The binder covered a largely helical surface of a type VI secretion protein from Burkholderiaceae, where aromatic and aliphatic side chains lay among charged ones, beside a short loop.

Target sequence: MEVALMRTFVAGVALFVLSQAVAAAHSASMVEQQALLKRWALSRCLGKVYADAAVKRDAEATASIYLEAGIVPADAYSAVDQLATDYANRHYTGSIDSSFGTKKCIDLFDGKPLDHLTKRLVNPPRLRR

The starting design was a 63-residue minibinder: QEDMSPKEDLELAKSIMEDILKDNPGDPEAIKREAEEQMEANKDNVFLSQMIFVLLKEALAAM

Predicted complex (target, then binder):
């Protein structure tokens, strides 16, 4: 009786611990996937704001690295690329003679619109009523 | 921007991959080769080329 009860308790604790480990791993994977998607968006923006072919090629190669590491479906990327395009096309002015292309892409990366969009895309909503 | 939006480029990538899959049923090496040819042919449209890659990855994983 005590041996059978201890086996049942140990099996129950092991299943609970495994369930917690799977949930934690899933959450960390979604955070990682969001970070990859945001870095892809940044790299895409950098490739749009510069005119120099070597700089554009480097940004495009960088985007490819984050794309290869990602597991989100193809349907996620069109909205993200459109948002990167919208930021790249912004008009920034100041006392310095620059288009501020790099700042546009930093503002994209640090912005709530990209954070909220990518969070939704890596964790799509469950069935709604 | 006069040509295509990212959404339109994505739909084109889907059409390209659908044709490749139809032409090469059950042949992952041919599918990969033809998709990589299309990625190179479209290298000037970075988003389109990258979406062909993502769809290739999805197709190979489904086989």

Its third helix ran across the target from Trp40, Arg44 and Glu60 to Leu67, Ala74 and Tyr77, while its first helix lay against the target's Ala74 to Gln82 stretch. Binding was never measured, and every structure and outcome described here came from computational prediction. Each mutant was made from the best design so far, the running best, and compared with it.

## Positions 10 and 53

L10K with F53Y was predicted to bind far worse. The binder's Leu10 had rested on the target's Ala74 and Ser78, whereas lysine formed a salt bridge with the target's Asp75. Binder Tyr53 kept the phenylalanine's contacts with target Leu67 and Glu68. An exposed ion pair may be a poor exchange for nonpolar packing, but the two substitutions were not separated.

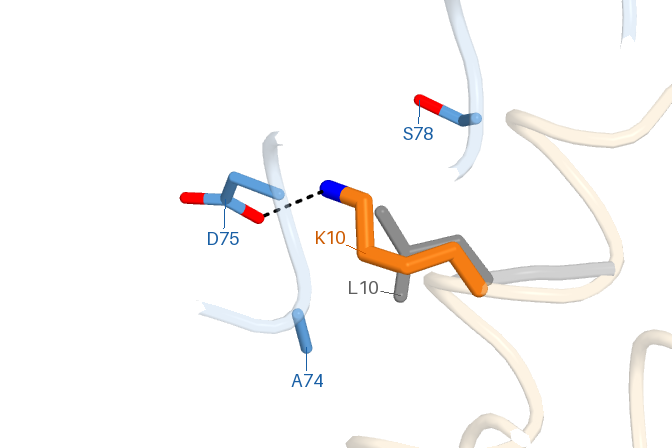
L10K beside target Ala74, Asp75 and Ser78, with the old side chain in gray, the new one in orange and target residues in blue. Here and below, any dashes link polar atoms that lie close in one sampled model; the description keeps to bonds found in a majority of the models.

## Leucine at position 47

F47L was expected to hurt. The binder's Phe47 had touched four target residues, Trp40, Tyr77, Ser78 and Asp81, and leucine reached only Trp40 and Asp81. Binder Leu10 and Met51 gained contacts, but these apparently could not replace a broad ring lying between the target's aromatic side chains.

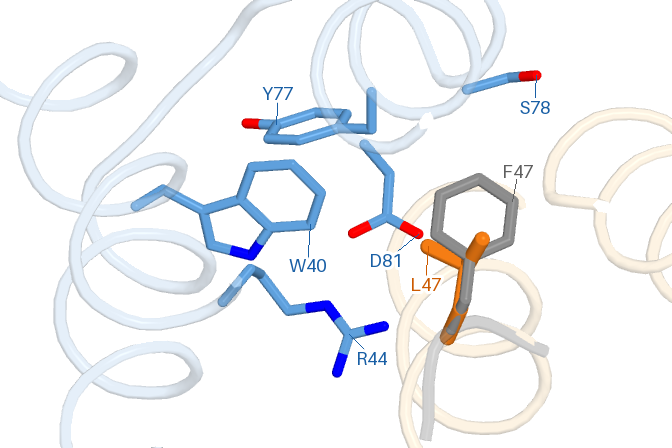
F47L among target Trp40, Arg44, Tyr77, Ser78 and Asp81.

## The amino terminus

Q1L was predicted to be tolerated, with no real change. Neither glutamine nor leucine at the binder's flexible tip made lasting contact with the target, so the added hydrophobic surface had nothing to cover. The starting design remained the running best.

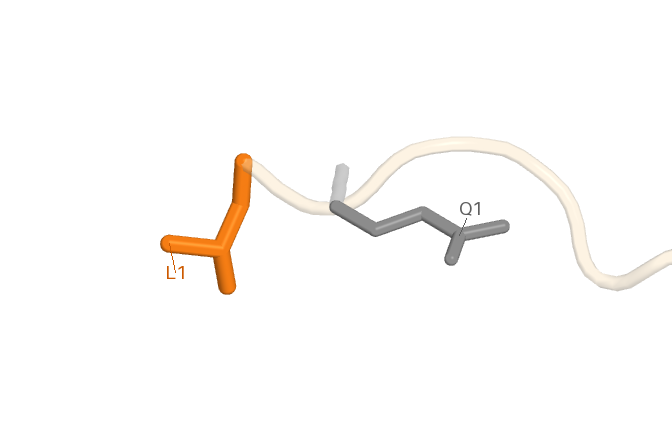
Q1L, with the old binder laid onto the new pose and no target residue near enough to draw.

## Positions 51 and 58

Together, M51L and E58M were predicted to destabilize the complex severely. The binder's Met51 had leaned on target Tyr77, and its Glu58 had hydrogen-bonded to the backbone of target Ala74, a bond that methionine's side chain cannot reproduce. The mutant could not be placed reliably on the target, leaving its contacts and each substitution's share uncertain.

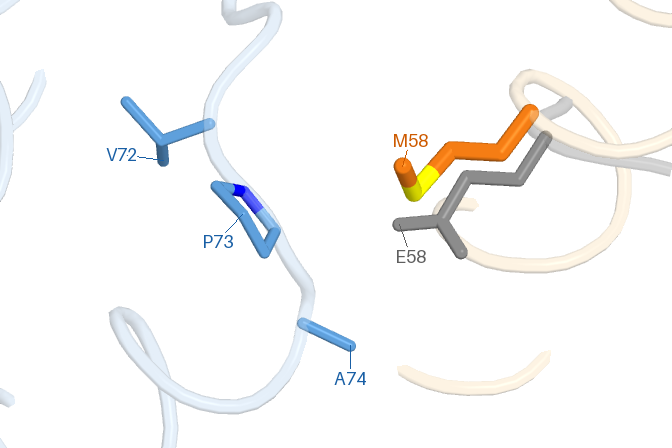
E58M near target Val72, Pro73 and Ala74.

## Glycine at position 10

The L10G mutant was predicted to bind worse. Without a side chain, this binder position lost its hold on target Ala74 and Ser78. Glycine also favors helices less than leucine does, so both lost packing and a looser first helix may have contributed.

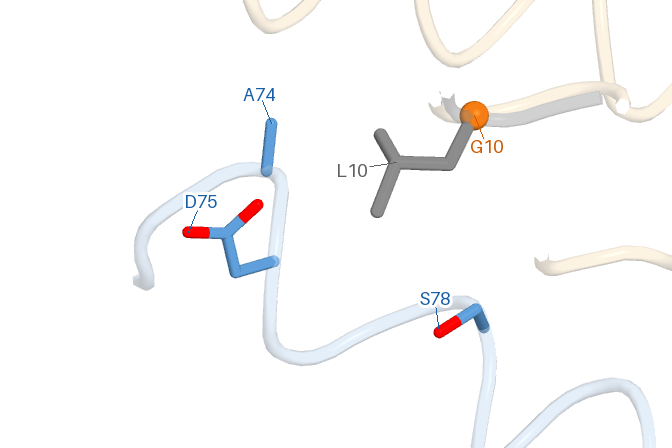
L10G opposite target Ala74, Asp75 and Ser78.

## Arginine at position 46

V46R was predicted to be damaging. The binder's Val46 had sat against target Arg44 and Glu60. Arginine formed a salt bridge with Glu60 but left Arg44, and binder Phe53 slipped off target Leu67. The long, charged side chain probably fitted less well than valine beside the target's own arginine.

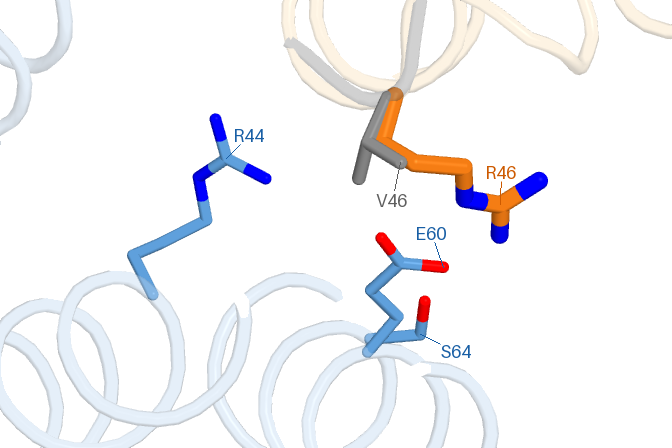
V46R beside target Arg44, Glu60 and Ser64.

## Positions 46 and 47

Combining V46A with F47L was expected to hurt. Binder Ala46 touched target Glu60 but not Arg44, while binder Leu47 again missed target Tyr77 and Ser78. The binder's Phe53 also lost target Leu67. Since F47L had been unfavorable by itself, the effect of alanine remained unclear.

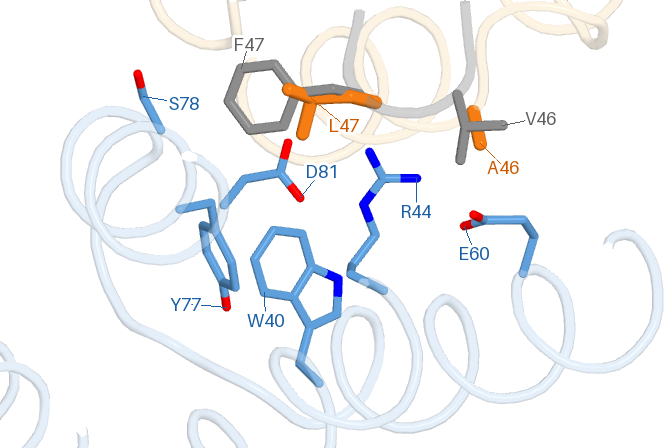
V46A and F47L facing target Trp40, Arg44, Glu60, Tyr77, Ser78 and Asp81.

## Positions 50 and 51

Q50M with M51L was predicted to bind worse. The binder's Gln50 had hydrogen-bonded to target Trp40 and Ser64 and touched Leu67. Methionine traded those bonds for packing against target Trp40, Arg44, Ala63 and Leu67. Next door, binder Leu51 only grazed target Ala74 and Tyr77, and binder Val46 lost target Arg44. This mutant alone could not show which substitution was responsible.

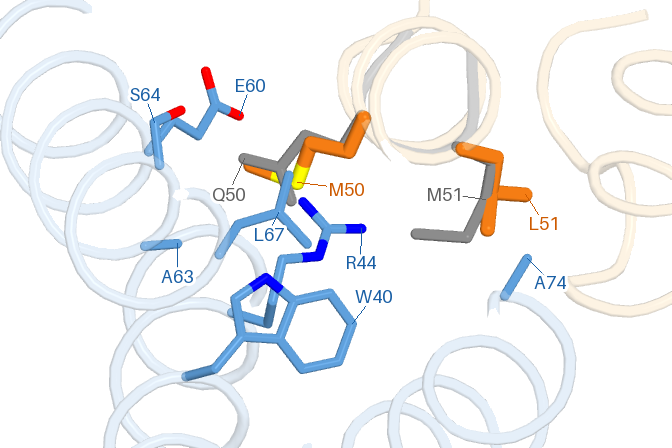
Q50M and M51L with target Trp40, Arg44, Glu60, Ala63, Ser64, Leu67 and Ala74.

## Positions 6 and 14

The pair P6L and K14H was predicted to be tolerated, without gain. Binder Leu6 covered the same target residues as proline had: Ser78, Asp81 and Gln82. Binder His14 gave up the lysine's salt bridge with target Asp75, while new hydrogen bonds joined binder Asp3 to target Gln82 and binder Gln50 to target Glu60. The salt bridge was either dispensable or compensated for.

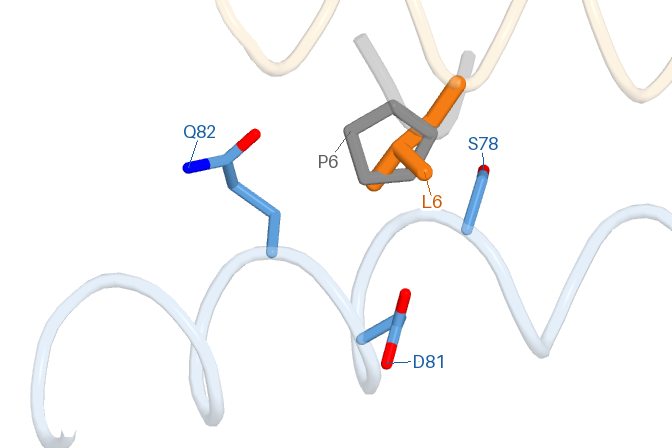
P6L against target Ser78, Asp81 and Gln82.

## Asparagine at position 47

F47N was predicted to be highly damaging. No dependable binding arrangement emerged once the binder's ring was replaced by a small polar amide. Asparagine presumably left the target's Trp40 and Tyr77 without the nonpolar partner that leucine had partly supplied.

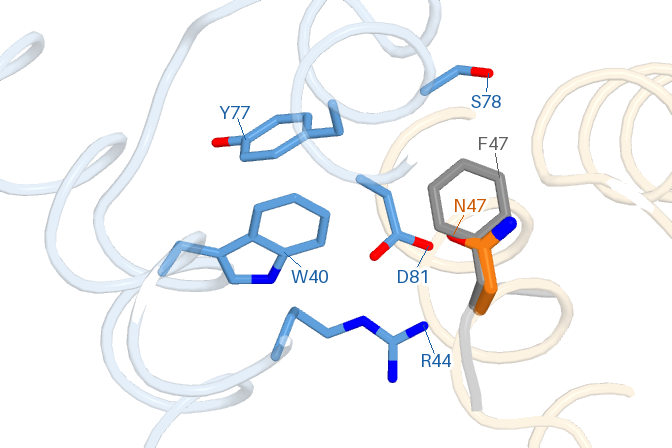
F47N near target Trp40, Arg44, Tyr77, Ser78 and Asp81.

## Arginine at position 47

The F47R mutant was predicted to bind far worse, and its position on the target was uncertain. Arginine offered the binder length and a possible partner for target Asp81. However, it probably brought charge into a site better suited to phenylalanine, close to the target's positive Arg44 and Lys48.

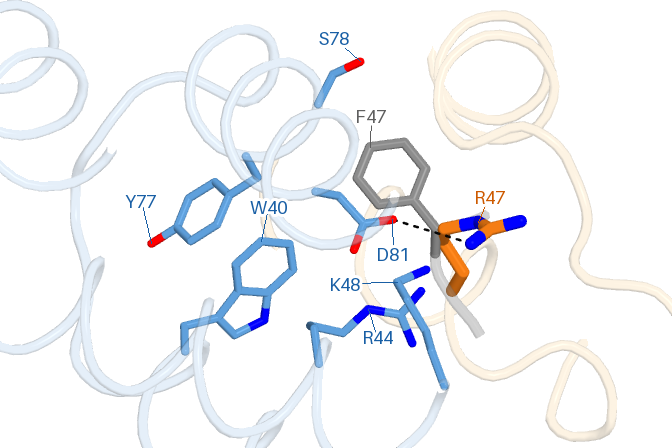
F47R near target Trp40, Arg44, Lys48, Tyr77, Ser78 and Asp81.

## Positions 44 and 53

D44E with F53R was expected neither to help nor to hurt. Binder residue 44, in a loop, stayed clear of the target in both forms. Binder Arg53 only brushed target Leu67 and Glu68, where phenylalanine had packed. Losing that packing at no apparent cost suggested that this ring mattered much less than the binder's Phe47.

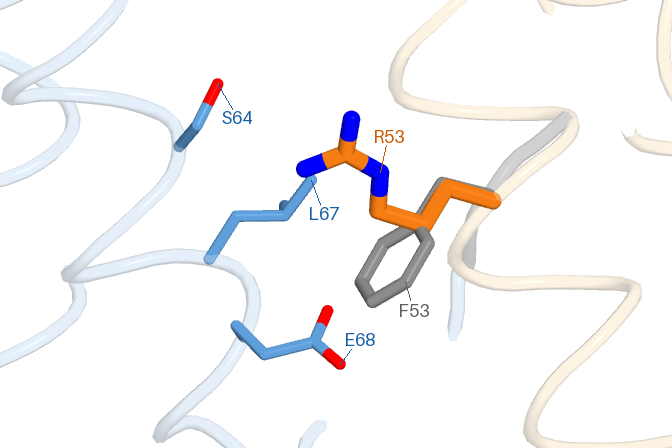
F53R beside target Ser64, Leu67 and Glu68.

## Histidine at position 58

E58H left predicted binding about the same. The binder's glutamate had hydrogen-bonded to the backbone of target Ala74, whereas histidine bonded to the backbone of target Val72 and rested on Ile71. Binder Gln50 also gained a bond to the backbone of target Glu60. One way of engaging the target's loop seemed to replace another, and the running best was still the starting design.

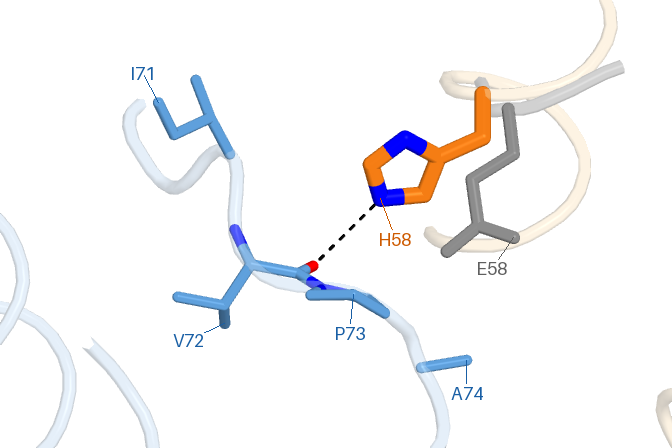
E58H along target Ile71, Val72, Pro73 and Ala74.

## Positions 1 and 50

Q1D with Q50M was predicted to bind better, and this mutant became the running best. Binder Asp1 made no lasting target contact. Binder Met50 again exchanged glutamine's hydrogen bonds for packing on target Trp40, Arg44, Ala63 and Leu67, although binder Leu10 lost target Ser78. A flexible nonpolar side chain plausibly suited this mostly hydrophobic patch, but neither substitution was tested alone. The result also cast suspicion on M51L in the earlier pairing.

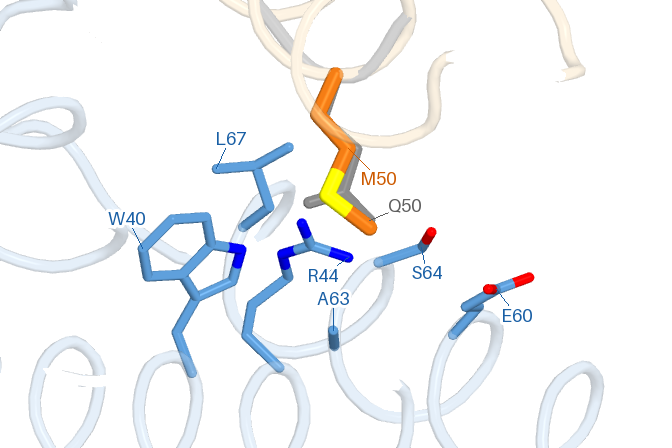
Q50M among target Trp40, Arg44, Glu60, Ala63, Ser64 and Leu67.

## Tryptophan at position 46

V46W was predicted to destabilize the complex greatly. The binder's tryptophan kept valine's contacts with target Arg44 and Glu60, added Trp40 and Ala63, and hydrogen-bonded to Ser64. Yet binder Met50 lost target Trp40, and binder Pro6 lost target Ser78 and Gln82. The bulky ring appeared to gain its contacts by crowding a neighbor and shifting the binder.

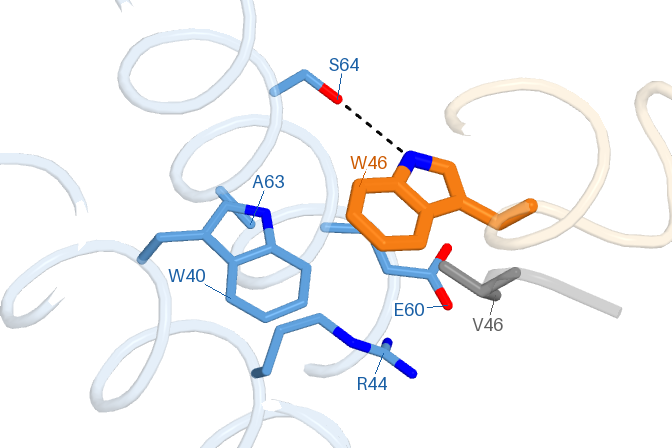
V46W against target Trp40, Arg44, Glu60, Ala63 and Ser64.

## Positions 7 and 47

K7L with F47L was expected to hurt badly. Binder residue 7 only skimmed target Ser78, whether lysine or leucine, and binder Leu47 once more lost target Tyr77 and Ser78. New contacts from binder Pro6, Leu10 and Met51 did not compensate. The direction agreed with F47L alone, but the contacts did not explain the larger penalty.

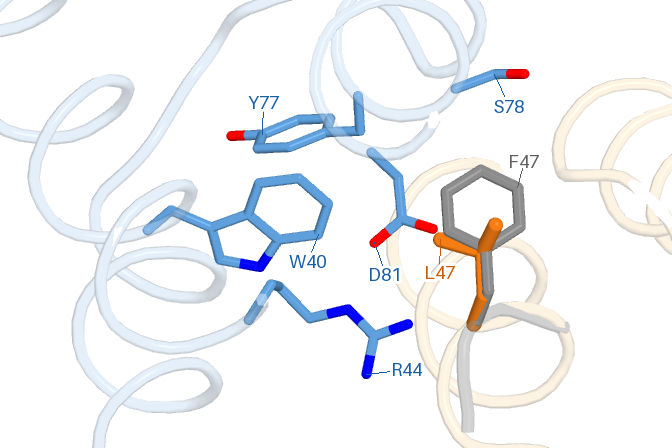
F47L facing target Trp40, Arg44, Tyr77, Ser78 and Asp81.

## Tyrosine at position 4

M4Y was predicted to be advantageous and was carried into the running best, joining Q1D and Q50M. Met4, in the binder's amino-terminal loop, had made no stable target contact. Tyrosine packed against target Asp81 and Thr85 and hydrogen-bonded to Asp81, while binder Leu10 regained target Ser78. A ring bearing a hydroxyl group probably suited this polar edge, extending the interface without disturbing its center.

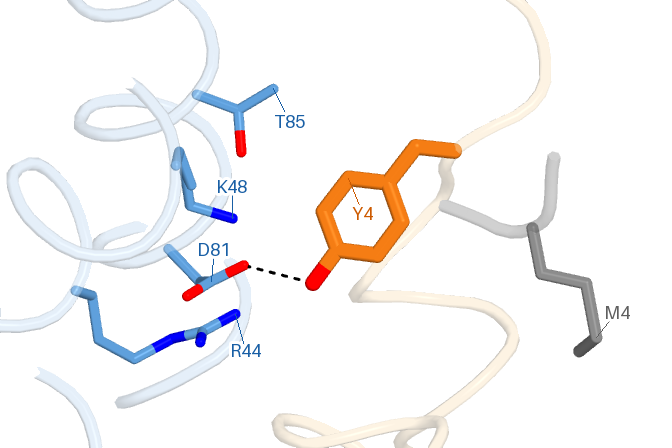
M4Y near target Arg44, Lys48, Asp81 and Thr85, with the old binder laid onto the new pose.

## Positions 4 and 47

Y4M with F47K was predicted to bind far worse, and no reliable placement was found. The mutant lacked both the binder's tyrosine at target Asp81 and Thr85 and its phenylalanine at target Trp40 and Tyr77. Because the previous running best had docked with Met4, lysine was the likelier cause of the collapse, consistent with the other polar residues at position 47.

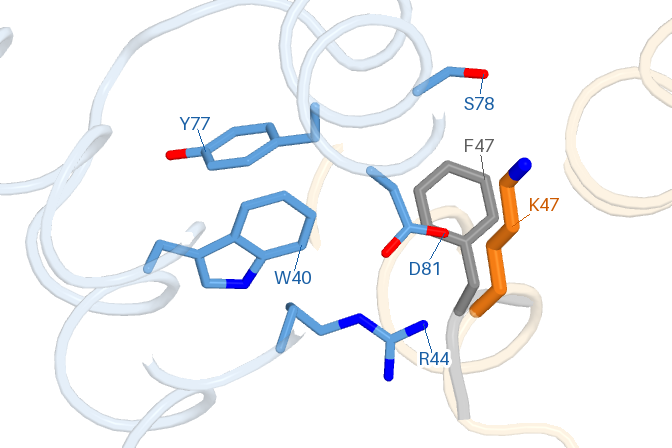
F47K near target Trp40, Arg44, Tyr77, Ser78 and Asp81.

## The overall best design

The best design carried Q1D, M4Y and Q50M. It was predicted to bind better than the starting design, with a confidently modelled interface.

Final sequence: DEDYSPKEDLELAKSIMEDILKDNPGDPEAIKREAEEQMEANKDNVFLSMMIFVLLKEALAAM

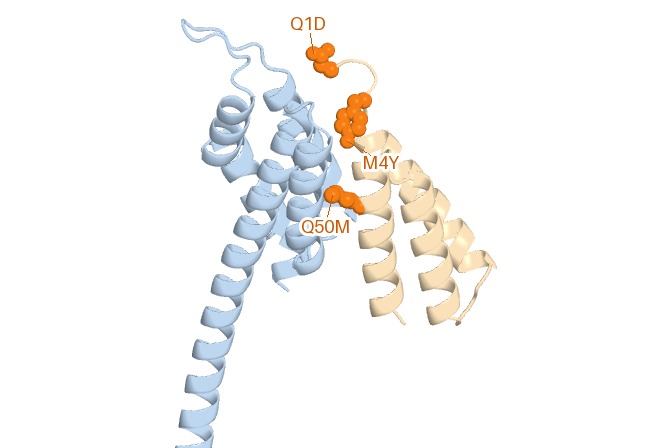
The final complex, with the target in pale blue, the binder in pale orange and side chains differing from the start as orange spheres.

The predictions favored a nonpolar core on the binder's third helix. Above all they favored phenylalanine at position 47, against target Trp40 and Tyr77, where leucine fell short and polar or charged residues were much worse. Compact valine suited binder position 46 better than arginine or tryptophan. The best design also placed Met50 over target Trp40, Ala63 and Leu67 and kept Met51 on target Tyr77; both mutants with Leu51 fared worse. The binder's Val54, Leu55 and Lys57 contacted the target but were never varied.

Around that core, the predictions favored binder Leu10 over target Ala74 and Ser78, and binder Tyr4 at target Asp81 and Thr85. Binder position 58 accepted either glutamate or histidine as a partner for the target's backbone, and positions 1, 6, 14, 44 and 53 tolerated some change. The changes to avoid were those that gave up close nonpolar packing for a salt bridge, or added bulk that displaced neighboring contacts.